# Shaping a nanobody around a tryptophan

A tryptophan sits in a loop of a nucleotidyltransferase domain-containing protein from an Anaerolineae bacterium, beside a largely greasy stretch of helix. That patch is our nanobody's target. Every structure here is computed, and the effect of each replacement is inferred from those predictions, with nothing measured.

The target: MTDSVRDHLGIDDLIKDKREAIIQLAAQYGASNVRVFGSVARGDANESSDIDLLIDQDWSRLSGWGGMALVVALEELLGRKVDVATVEELKPHIQKQALKEAVRL

The starting nanobody: QVQLVESGGSLVQPGGSLRLSCAASGRTFIVLLFGWFRQAPGKEREFVAAITASGGTTNYADSAKGRFTLSRDNTKNTVYLQMNSLKPDDTAVYYCAALVGYRLGGELVLEYYWGQGTQVTVSS

The predicted pose of the binder on its target:
């Protein structure tokens, strides 16, 4: 028998039927317009890849607790590391590519 | 069910130091996030500091930065708040908080737990 390494993974592989759960969880912390970017959005992730999410954030509704709570809850929901950012929080050299490849959930 | 027990609150003079602790107990749960909040008389409860259960990430309110340090025990179910350079404005009841996650029928359920609070009084 030959073991295979799963690669070329995308949204349907790593997020599957959890789109609504992600959206509802984000909304609890004032986050909306949840999008995936990076390797998962491009369909070139593997089983060790982080999930990169892009959001719009109502900062008036976010505490330091809330921001951390959203990330740890998403990681528990998805079973892997999750990076959550607004466009303004991305490093300038990746903002254009992230917006171009972003896929709305 | 999770229980949170705070300790370490006391009366101190301005410029003094205190260490608060919070122990979480219970079986069959995963704590995702620990934190400290505080509430002074007549004010809303406010965030002070939080640390992920893994210990990899911390966050501090502006009023705490540079004076307070949040850490956890290597056993993972106890967190500490070291408070230095205390000011009268730090007088409050300090509450430990935990975000707990578990699966129910495959669905992620999140619950928040609060301790009963410990009084910190900074008096000149």
């Amino acid at each position: 028998m030959t073991d295979s390494v799963r690669d070329h993974l995308g949204i349907d592989d790593l997020i599957k039927d959890k789109r609504e759960a992600i959206i509802q969880l984000a909304a609890q912390y004032g986050a909306s317009n949840v999008r995936v970017f990076g390797s998962v959005a491009r369909g070139d992730a593997n089983e060790s890849s982080d999930i990169d999410l892009l959001i719009d954030q109502d900062w008036s509704r976010l505490s330091g607790w809330g921001g951390m709570a959203l990330v740890v809850a998403l990681e528990e929901l998805l079973g892997r590391k999750v990076d959550v950012a607004t466009v303004e929080e991305l490093k300038p050299h990746i903002q254009k590519q992230a917006l171009k490849e972003a896929v709305r959930l | 069910q999770v229980q949170l027990v705070e300790s370490g609150g006391s009366l101190v003079q301005p410029g003094g130091s205190l260490r608060l602790s919070c122990a979480a107990s219970g079986r069959t749960f995963i704590v995702l996030l620990f934190g400290w909040f505080r509430q002074a008389p007549g004010k809303e409860r406010e965030f002070v500091a939080a640390i992920t259960a893994s210990g990899g990430t911390t966050n501090y309110a502006d009023s705490a930065k540079g004076r307070f340090t949040l850490s956890r025990d290597n056993t993972k179910n106890t967190v500490y708040l070291q408070m230095n350079s205390l000011k009268p404005d730090d007088t409050a009841v300090y509450y430990c908080a935990a975000l707990v996650g578990y699966r129910l029928g495959g669905e992620l359920v999140l619950e928040y737990y609060w301790g009963q609070g410990t009084q910190v009084t900074v008096s000149s």

Numbering runs sequentially along each chain, without an antibody scheme. At the start, the target's Trp65 is surrounded by the binder's Leu33, Phe37, Phe47, Ala50, Ala97, Leu99 and Tyr112. The binder's CDR loops also cover the target's helical residues from Met68 to Leu77 and reach Tyr29. Each round modifies the current lead and is compared with it.

## Round 1: Leu33Gln + Gly35Ser + Leu110Asn

If these replacements are made, binding is likely to be far poorer. The binder's Leu33, in CDR1, lies against the target's Trp65, Met68 and Ala69, Gly35 grazes Trp65, and Leu110, in CDR3, covers Ala73. The variant has no reliable docked position, plausibly because polar groups are costly to bury against these greasy residues.

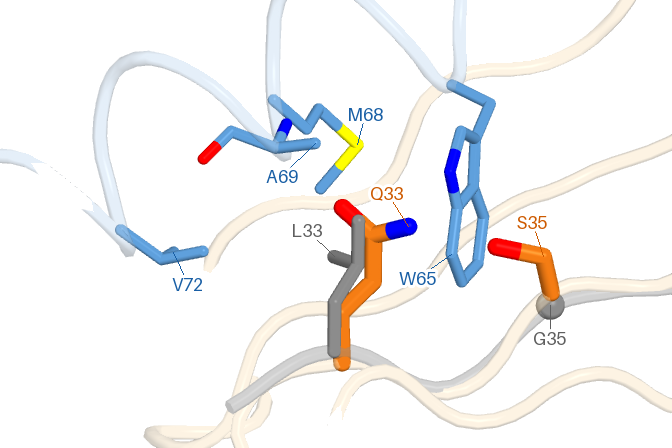
Leu33Gln + Gly35Ser overlaid on the earlier pose near Trp65, Met68, Ala69 and Val72, with old side chains gray, new ones orange and target residues blue. Each close-up shows one of several predicted models, with close polar atoms joined by dashes; the discussion ignores those that don't recur across predictions.

## Round 2: Gly35Ala + Leu110Thr

This change seems to hurt predicted binding. The binder's Ala35 now meets the target's Trp65, and Thr110 trades contact with Ala73 for hydrogen bonds to Gln28 and Tyr29. Elsewhere, the binder's Arg103 gains a salt bridge to Glu76, while Ala50 loses Trp65 and Tyr112 loses its bond to Tyr29. The new polar contacts apparently fail to repay the losses.

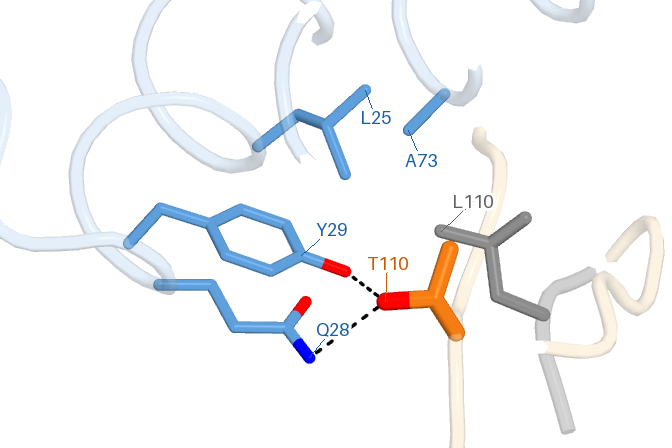
Leu110Thr beside the target's Leu25, Gln28, Tyr29 and Ala73.

## Round 3: Thr52Ser + Leu110Asn + Tyr112Phe

As a result of these replacements, predicted affinity is lost. In the binder's CDR2, Ser52 only brushes the target's Val72, which threonine covers. Asn110 similarly loosens from Ala73. Phe112 stays against Trp65 but lacks the hydroxyl that bonds to Tyr29. Each replacement gives something up, so the blame may be shared.

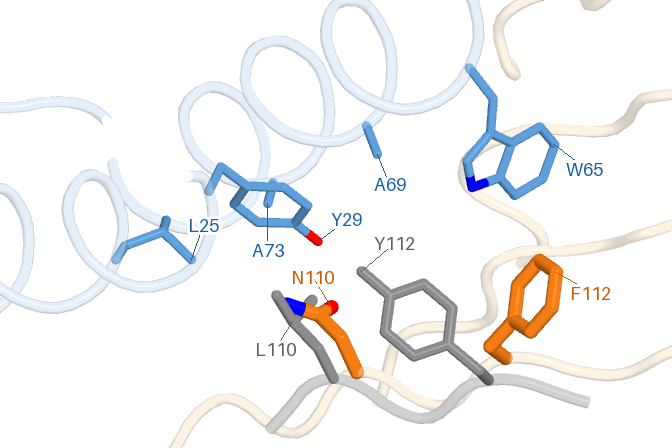
Tyr112Phe + Leu110Asn with the target's Leu25, Tyr29, Trp65, Ala69 and Ala73.

## Round 4: Leu32Phe + Leu108Pro + Tyr112Leu

The short version for this trio: likely much worse binding. The binder's Phe32 keeps leucine's contacts with the target's Val72 and Glu76, but Pro108 lets go of Glu76 and Leu77. Leu112 still meets Trp65 without bonding to Tyr29, and the binder's Arg103 loses its bond to the Glu76 backbone. CDR3 seems to loosen at several points together.

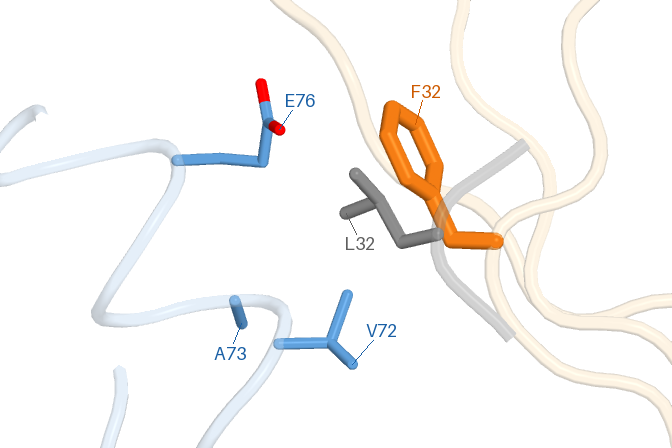
Leu32Phe beside the target's Val72, Ala73 and Glu76.

## Round 5: Ile30Lys + Thr52Val

With this pair introduced, predicted affinity rises. The binder's Ile30 hardly reaches the target's Glu76, whereas the long, positively charged Lys30 lies along it and forms a salt bridge. Val52 keeps the contact with Val72 while swapping threonine's hydroxyl for a methyl, a natural match for a nonpolar neighbor. Either could be responsible, and both enter the current lead.

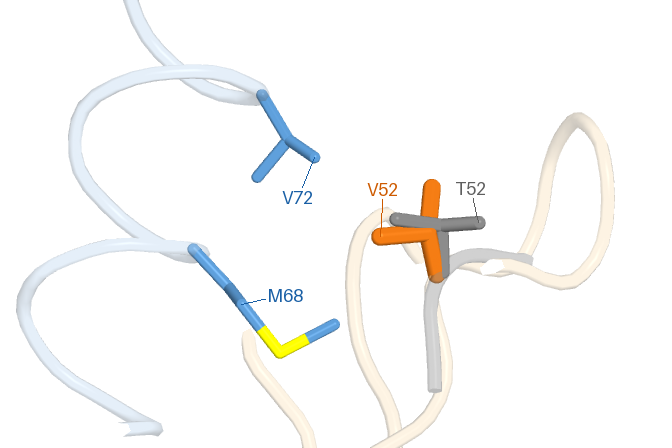
Thr52Val next to the target's Met68 and Val72.

## Round 6: Leu32Ile + Leu33Val + Val52Ile

Here is the call for this set: predicted binding is sharply down. In the current lead, the binder's Leu32 and Val52 both meet the target's Val72, while Leu33 spans Trp65, Met68 and Ala69. The variant cannot be placed with confidence. All the new side chains remain hydrophobic, which suggests that reach and branching matter here too.

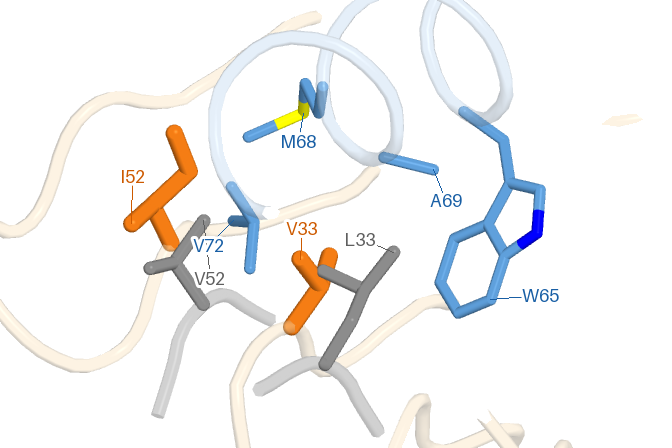
Leu33Val + Val52Ile overlaid on the target's Trp65, Met68, Ala69 and Val72.

## Round 7: Phe34Trp + Glu107Ile + Tyr112Asp

If these replacements are made, binding is likely to be better. The binder's Tyr112 leans on the target's Trp65 and bonds to Tyr29; the smaller Asp112 instead hydrogen-bonds to Trp65. Position 34 still only skims Trp65, and 107 stays off the target, so contacts reveal little about either.

The surroundings shift too. The binder's Leu33 exchanges the target's Ala69 for Val72, Leu110 gains Tyr29, and Phe47 leaves Gly64 and Trp65. A polar partner for the tryptophan may be the benefit, though it is not isolated. All three replacements carry forward.

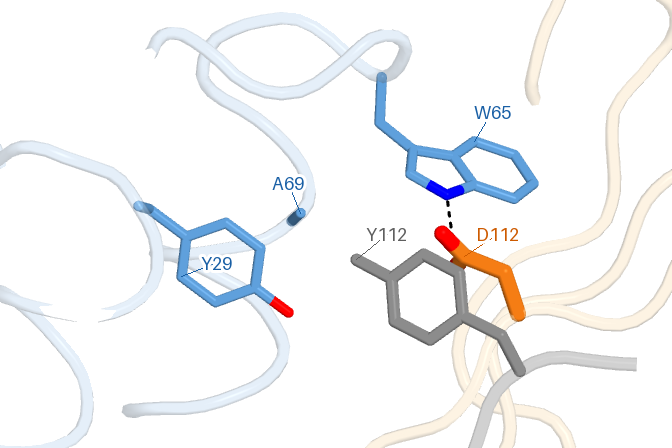
Tyr112Asp with the target's Tyr29, Trp65 and Ala69.

## Round 8: Trp34Met + Ala98Met + Leu110Lys

This change seems to hurt predicted binding badly. The binder's positions 34 and 98 stay marginal to the target's Trp65, but Lys110 loses Tyr29 and scarcely reaches Ala73. The binder's Phe47 and Val52 gain contacts, while Lys30 and Leu32 stop resting against Glu76 and Ala50 leaves Met68. A charge may be unwelcome in the nonpolar spot that leucine fills.

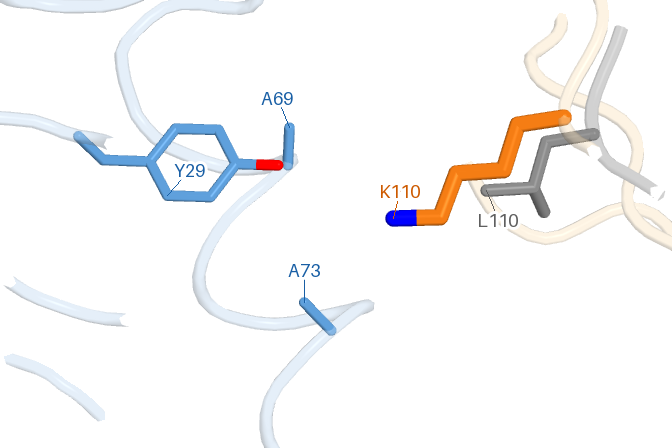
Leu110Lys near the target's Tyr29, Ala69 and Ala73, with the old binder overlaid on the new pose.

## Round 9: Thr57Tyr + Gly101Val + Leu110Phe

As a result of these replacements, predicted affinity is gained. The binder's Phe110 gives up leucine's contact with the target's Tyr29 but spreads across Leu25, Ala73 and Glu76, with a backbone hydrogen bond to Gln28. Val101 reaches Glu76, which glycine does not, as the binder's Leu108 leaves that residue. Tyr57 loses threonine's faint touch on Met68. Fuller coverage of the helices is a plausible explanation, and all three join the current lead.

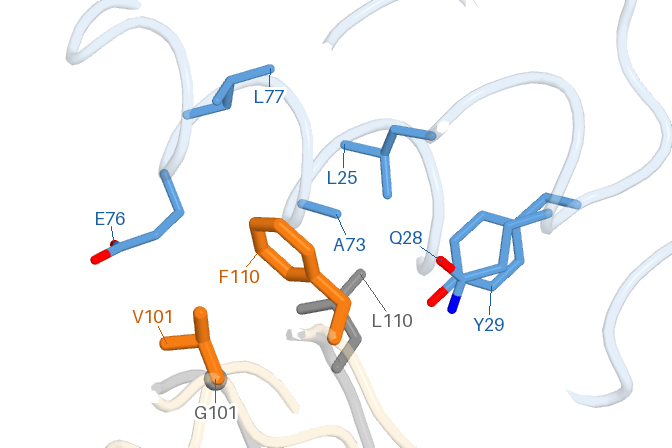
Leu110Phe + Gly101Val with the target's Leu25, Gln28, Tyr29, Ala73, Glu76 and Leu77.

## Round 10: Leu108Pro + Val109Ile

The short version for this pair: likely no change in binding. The binder's Pro108 keeps only a trace of leucine's contact with the target's Leu77, and position 109 makes no lasting contact either way. The Leu77 contact looks dispensable here. The current lead stays.

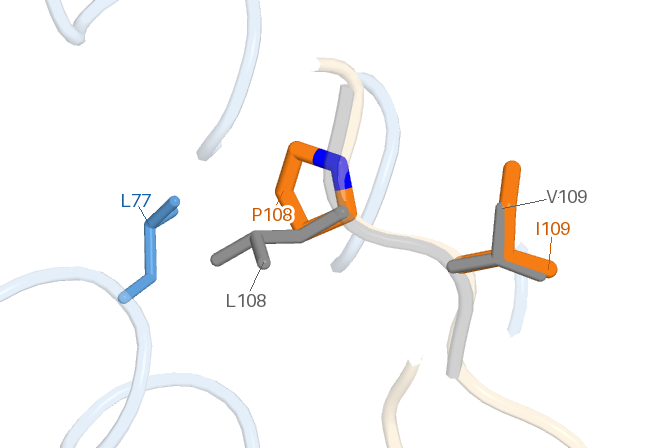
Leu108Pro + Val109Ile near the target's Leu77.

## Round 11: Leu33Val + Leu108Pro + Phe110Ser

With these introduced, predicted affinity falls steeply, and no dependable pose emerges. In the current lead, the binder's Leu33 spans the target's Trp65, Met68, Ala69 and Val72, and Phe110 covers Leu25, Ala73 and Glu76. Since round 10 tolerates Pro108, shrinking one or both of these broad anchors is the likelier cause.

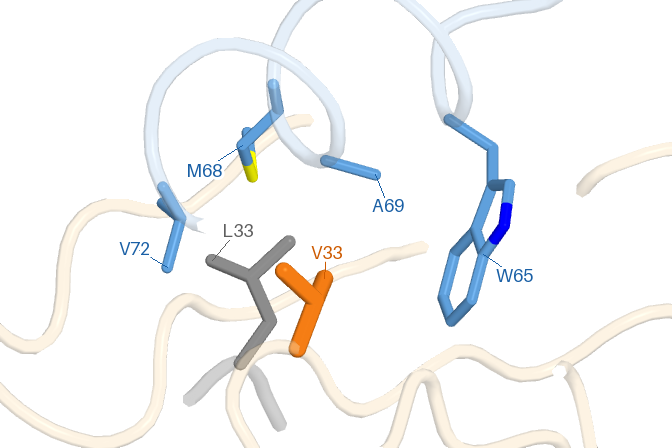
Leu33Val with the target's Trp65, Met68, Ala69 and Val72.

## Round 12: Arg103Lys + Leu108Pro

Here is the call for this pair: predicted binding is about flat. The binder's Arg103, which bonds to the target's backbone in the starting design, has no stable contact in the current lead, and neither does lysine. Pro108 again eases away from the target's Leu77 at no evident cost. Neither is kept.

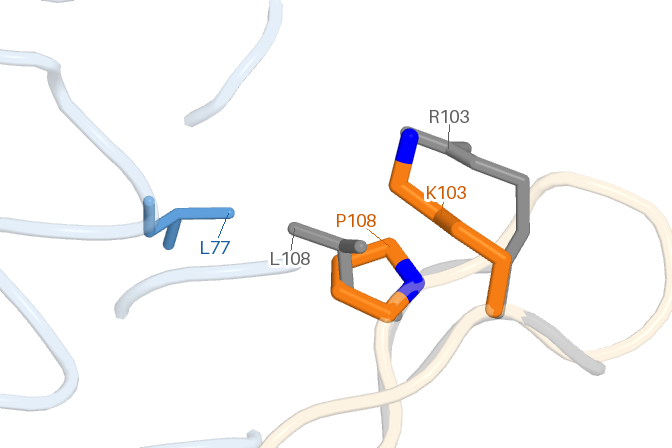
Leu108Pro + Arg103Lys near the target's Leu77.

## Round 13: Leu33Met + Leu108Val + Phe110Met

If these replacements are made, binding is likely to be far poorer. The binder's Met33 keeps all of leucine's partners, and Met110 retains the target's Leu25, Ala73 and Gln28 but loses Glu76. The binder's Val108 slips from Leu77, and Ala50 from Met68. These modest losses hardly explain the drop; flexible methionines may fit less snugly than the residues they replace.

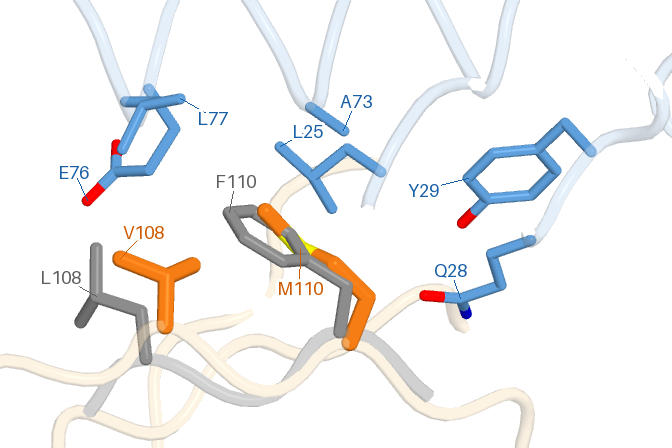
Phe110Met + Leu108Val with the target's Leu25, Gln28, Tyr29, Ala73, Glu76 and Leu77.

## Round 14: Ala97Ser + Leu108Ile + Asp112Glu

This change seems to hurt predicted binding severely. The binder's Ser97 adds a hydrogen bond to the target's Trp65, while the longer Glu112 lies against Trp65 and bonds to Ser63 instead. Ile108 loosens from Leu77. The binder's Leu99 gains Val72, but Lys30, Val52 and Asn59 lose packing along that helix. Rearranging the bonds around the tryptophan may disturb the wider fit.

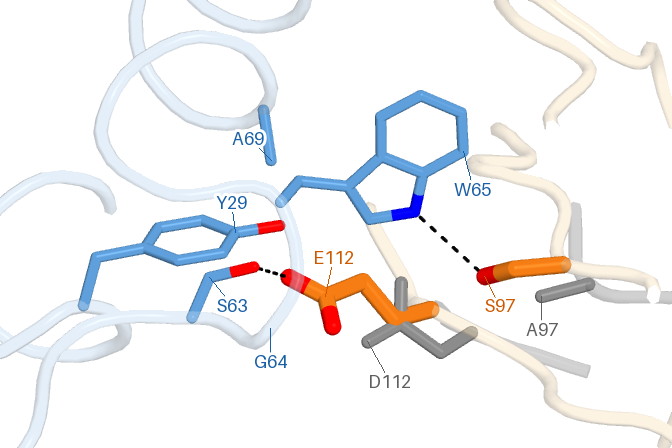
Asp112Glu + Ala97Ser with the target's Tyr29, Ser63, Gly64, Trp65 and Ala69.

## Round 15: Leu99Phe + Asp112Ile

As a result of this pair, predicted affinity is lost. The binder's Phe99 extends beyond the target's Trp65 and Ala69 to Val72 and Ala73, while Ile112 meets Trp65 without a hydrogen bond. The binder's Phe47 regains Trp65, but Leu33 loses Val72, Phe37 loses Gly64 and Phe110 loses its bond to Gln28. Crowding, the missing polar partner, or both could be responsible.

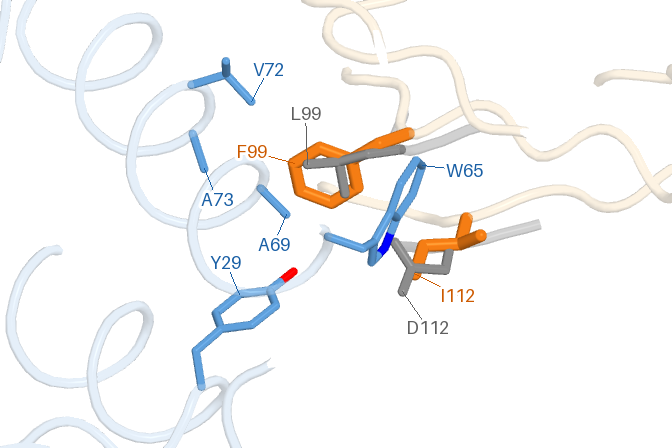
Leu99Phe + Asp112Ile with the target's Tyr29, Trp65, Ala69, Val72 and Ala73.

## Round 16: Leu33Trp + Val101Tyr + Asp112Thr

The short version for this trio: likely much worse binding. No trustworthy complex is predicted. The replacements disturb the binder's Leu33 at the center of the site, Val101 against the target's Glu76, and the Asp112 bond to Trp65. The large rings may simply not fit.

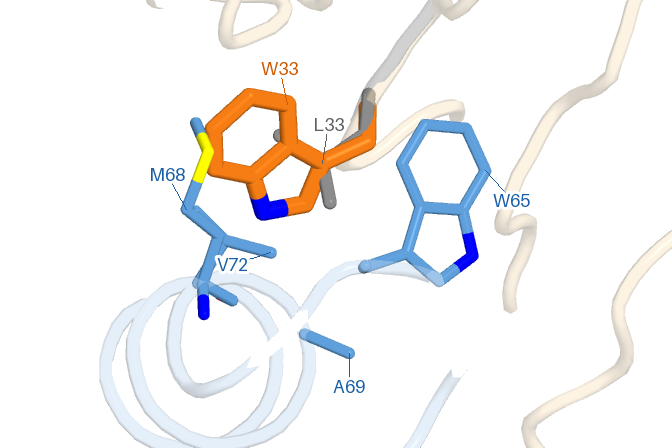
Leu33Trp overlaid on the earlier pose, with the target's Trp65, Met68, Ala69 and Val72.

## Round 17: Trp34Phe + Leu108Ile + Asp112Gln

With these introduced, predicted affinity falls. The binder's Gln112 still hydrogen-bonds to the target's Trp65 and also rests against it, Ile108 holds Leu77, and Phe34 stays marginal. The binder's Leu99 loses Trp65 as Val52 gains Met68. Aspartate's length or charge may matter beyond its bond, though reverting position 34 could also contribute.

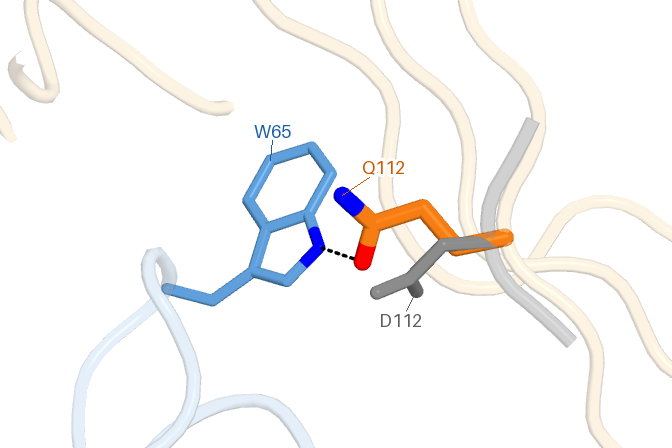
Asp112Gln beside the target's Trp65.

## Round 18: Leu104Val + Leu108Pro

Here is the call for this pair: predicted binding is essentially flat. The binder's position 104 has no persistent target contact as leucine or valine, and Pro108 once more just grazes the target's Leu77. This part of CDR3 appears forgiving, and the current lead stands.

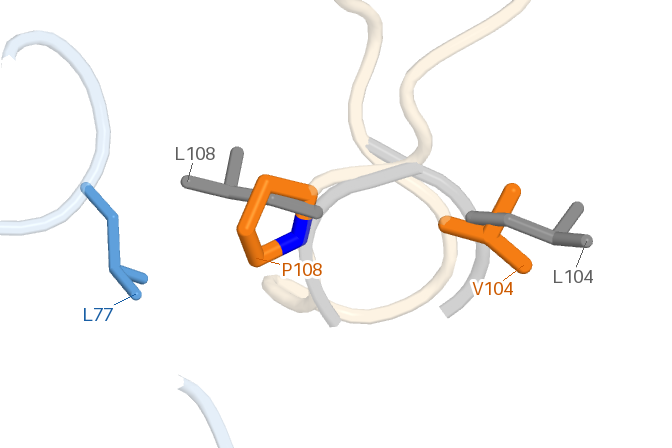
Leu104Val + Leu108Pro near the target's Leu77.

## What this target wants

The best design comes from round 9 and carries Ile30Lys + Phe34Trp + Thr52Val + Thr57Tyr + Gly101Val + Glu107Ile + Leu110Phe + Tyr112Asp. It has a confidently modeled interface and is predicted to bind far better than the start.

Its sequence: QVQLVESGGSLVQPGGSLRLSCAASGRTFKVLLWGWFRQAPGKEREFVAAIVASGGYTNYADSAKGRFTLSRDNTKNTVYLQMNSLKPDDTAVYYCAALVVYRLGGILVFEDYWGQGTQVTVSS

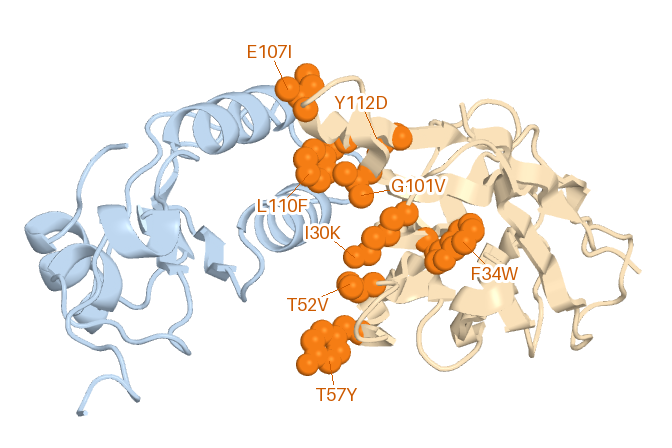
The final complex, with the target pale blue, the binder pale orange and side chains that differ from the start as orange spheres.

The predictions favor a closely fitted nonpolar center. The binder's Leu33, Phe37, Ala50, Ala97 and Leu99 surround the target's Trp65, Asn59 meets Met68, and Leu32 and Val52 cover Val72. Leu33 looks especially sensitive: every variant replacing it fares far worse, although always alongside other replacements.

Around that center, they favor a short, acidic Asp112 bonding to the target's Trp65, a positive Lys30 and compact Val101 against Glu76, and an aromatic Phe110 across Leu25 and Ala73. The binder's positions 103, 104, 108 and 109 tolerate the replacements tried on the final design in rounds 10, 12 and 18.

The predictions argue against small, polar or charged side chains at binder position 110, longer or greasy substitutes for Asp112, and extra bulk at 33 or 99. Because the replacements come in groups, these are patterns to test singly. Above all, a new contact deserves to be weighed against whatever it displaces.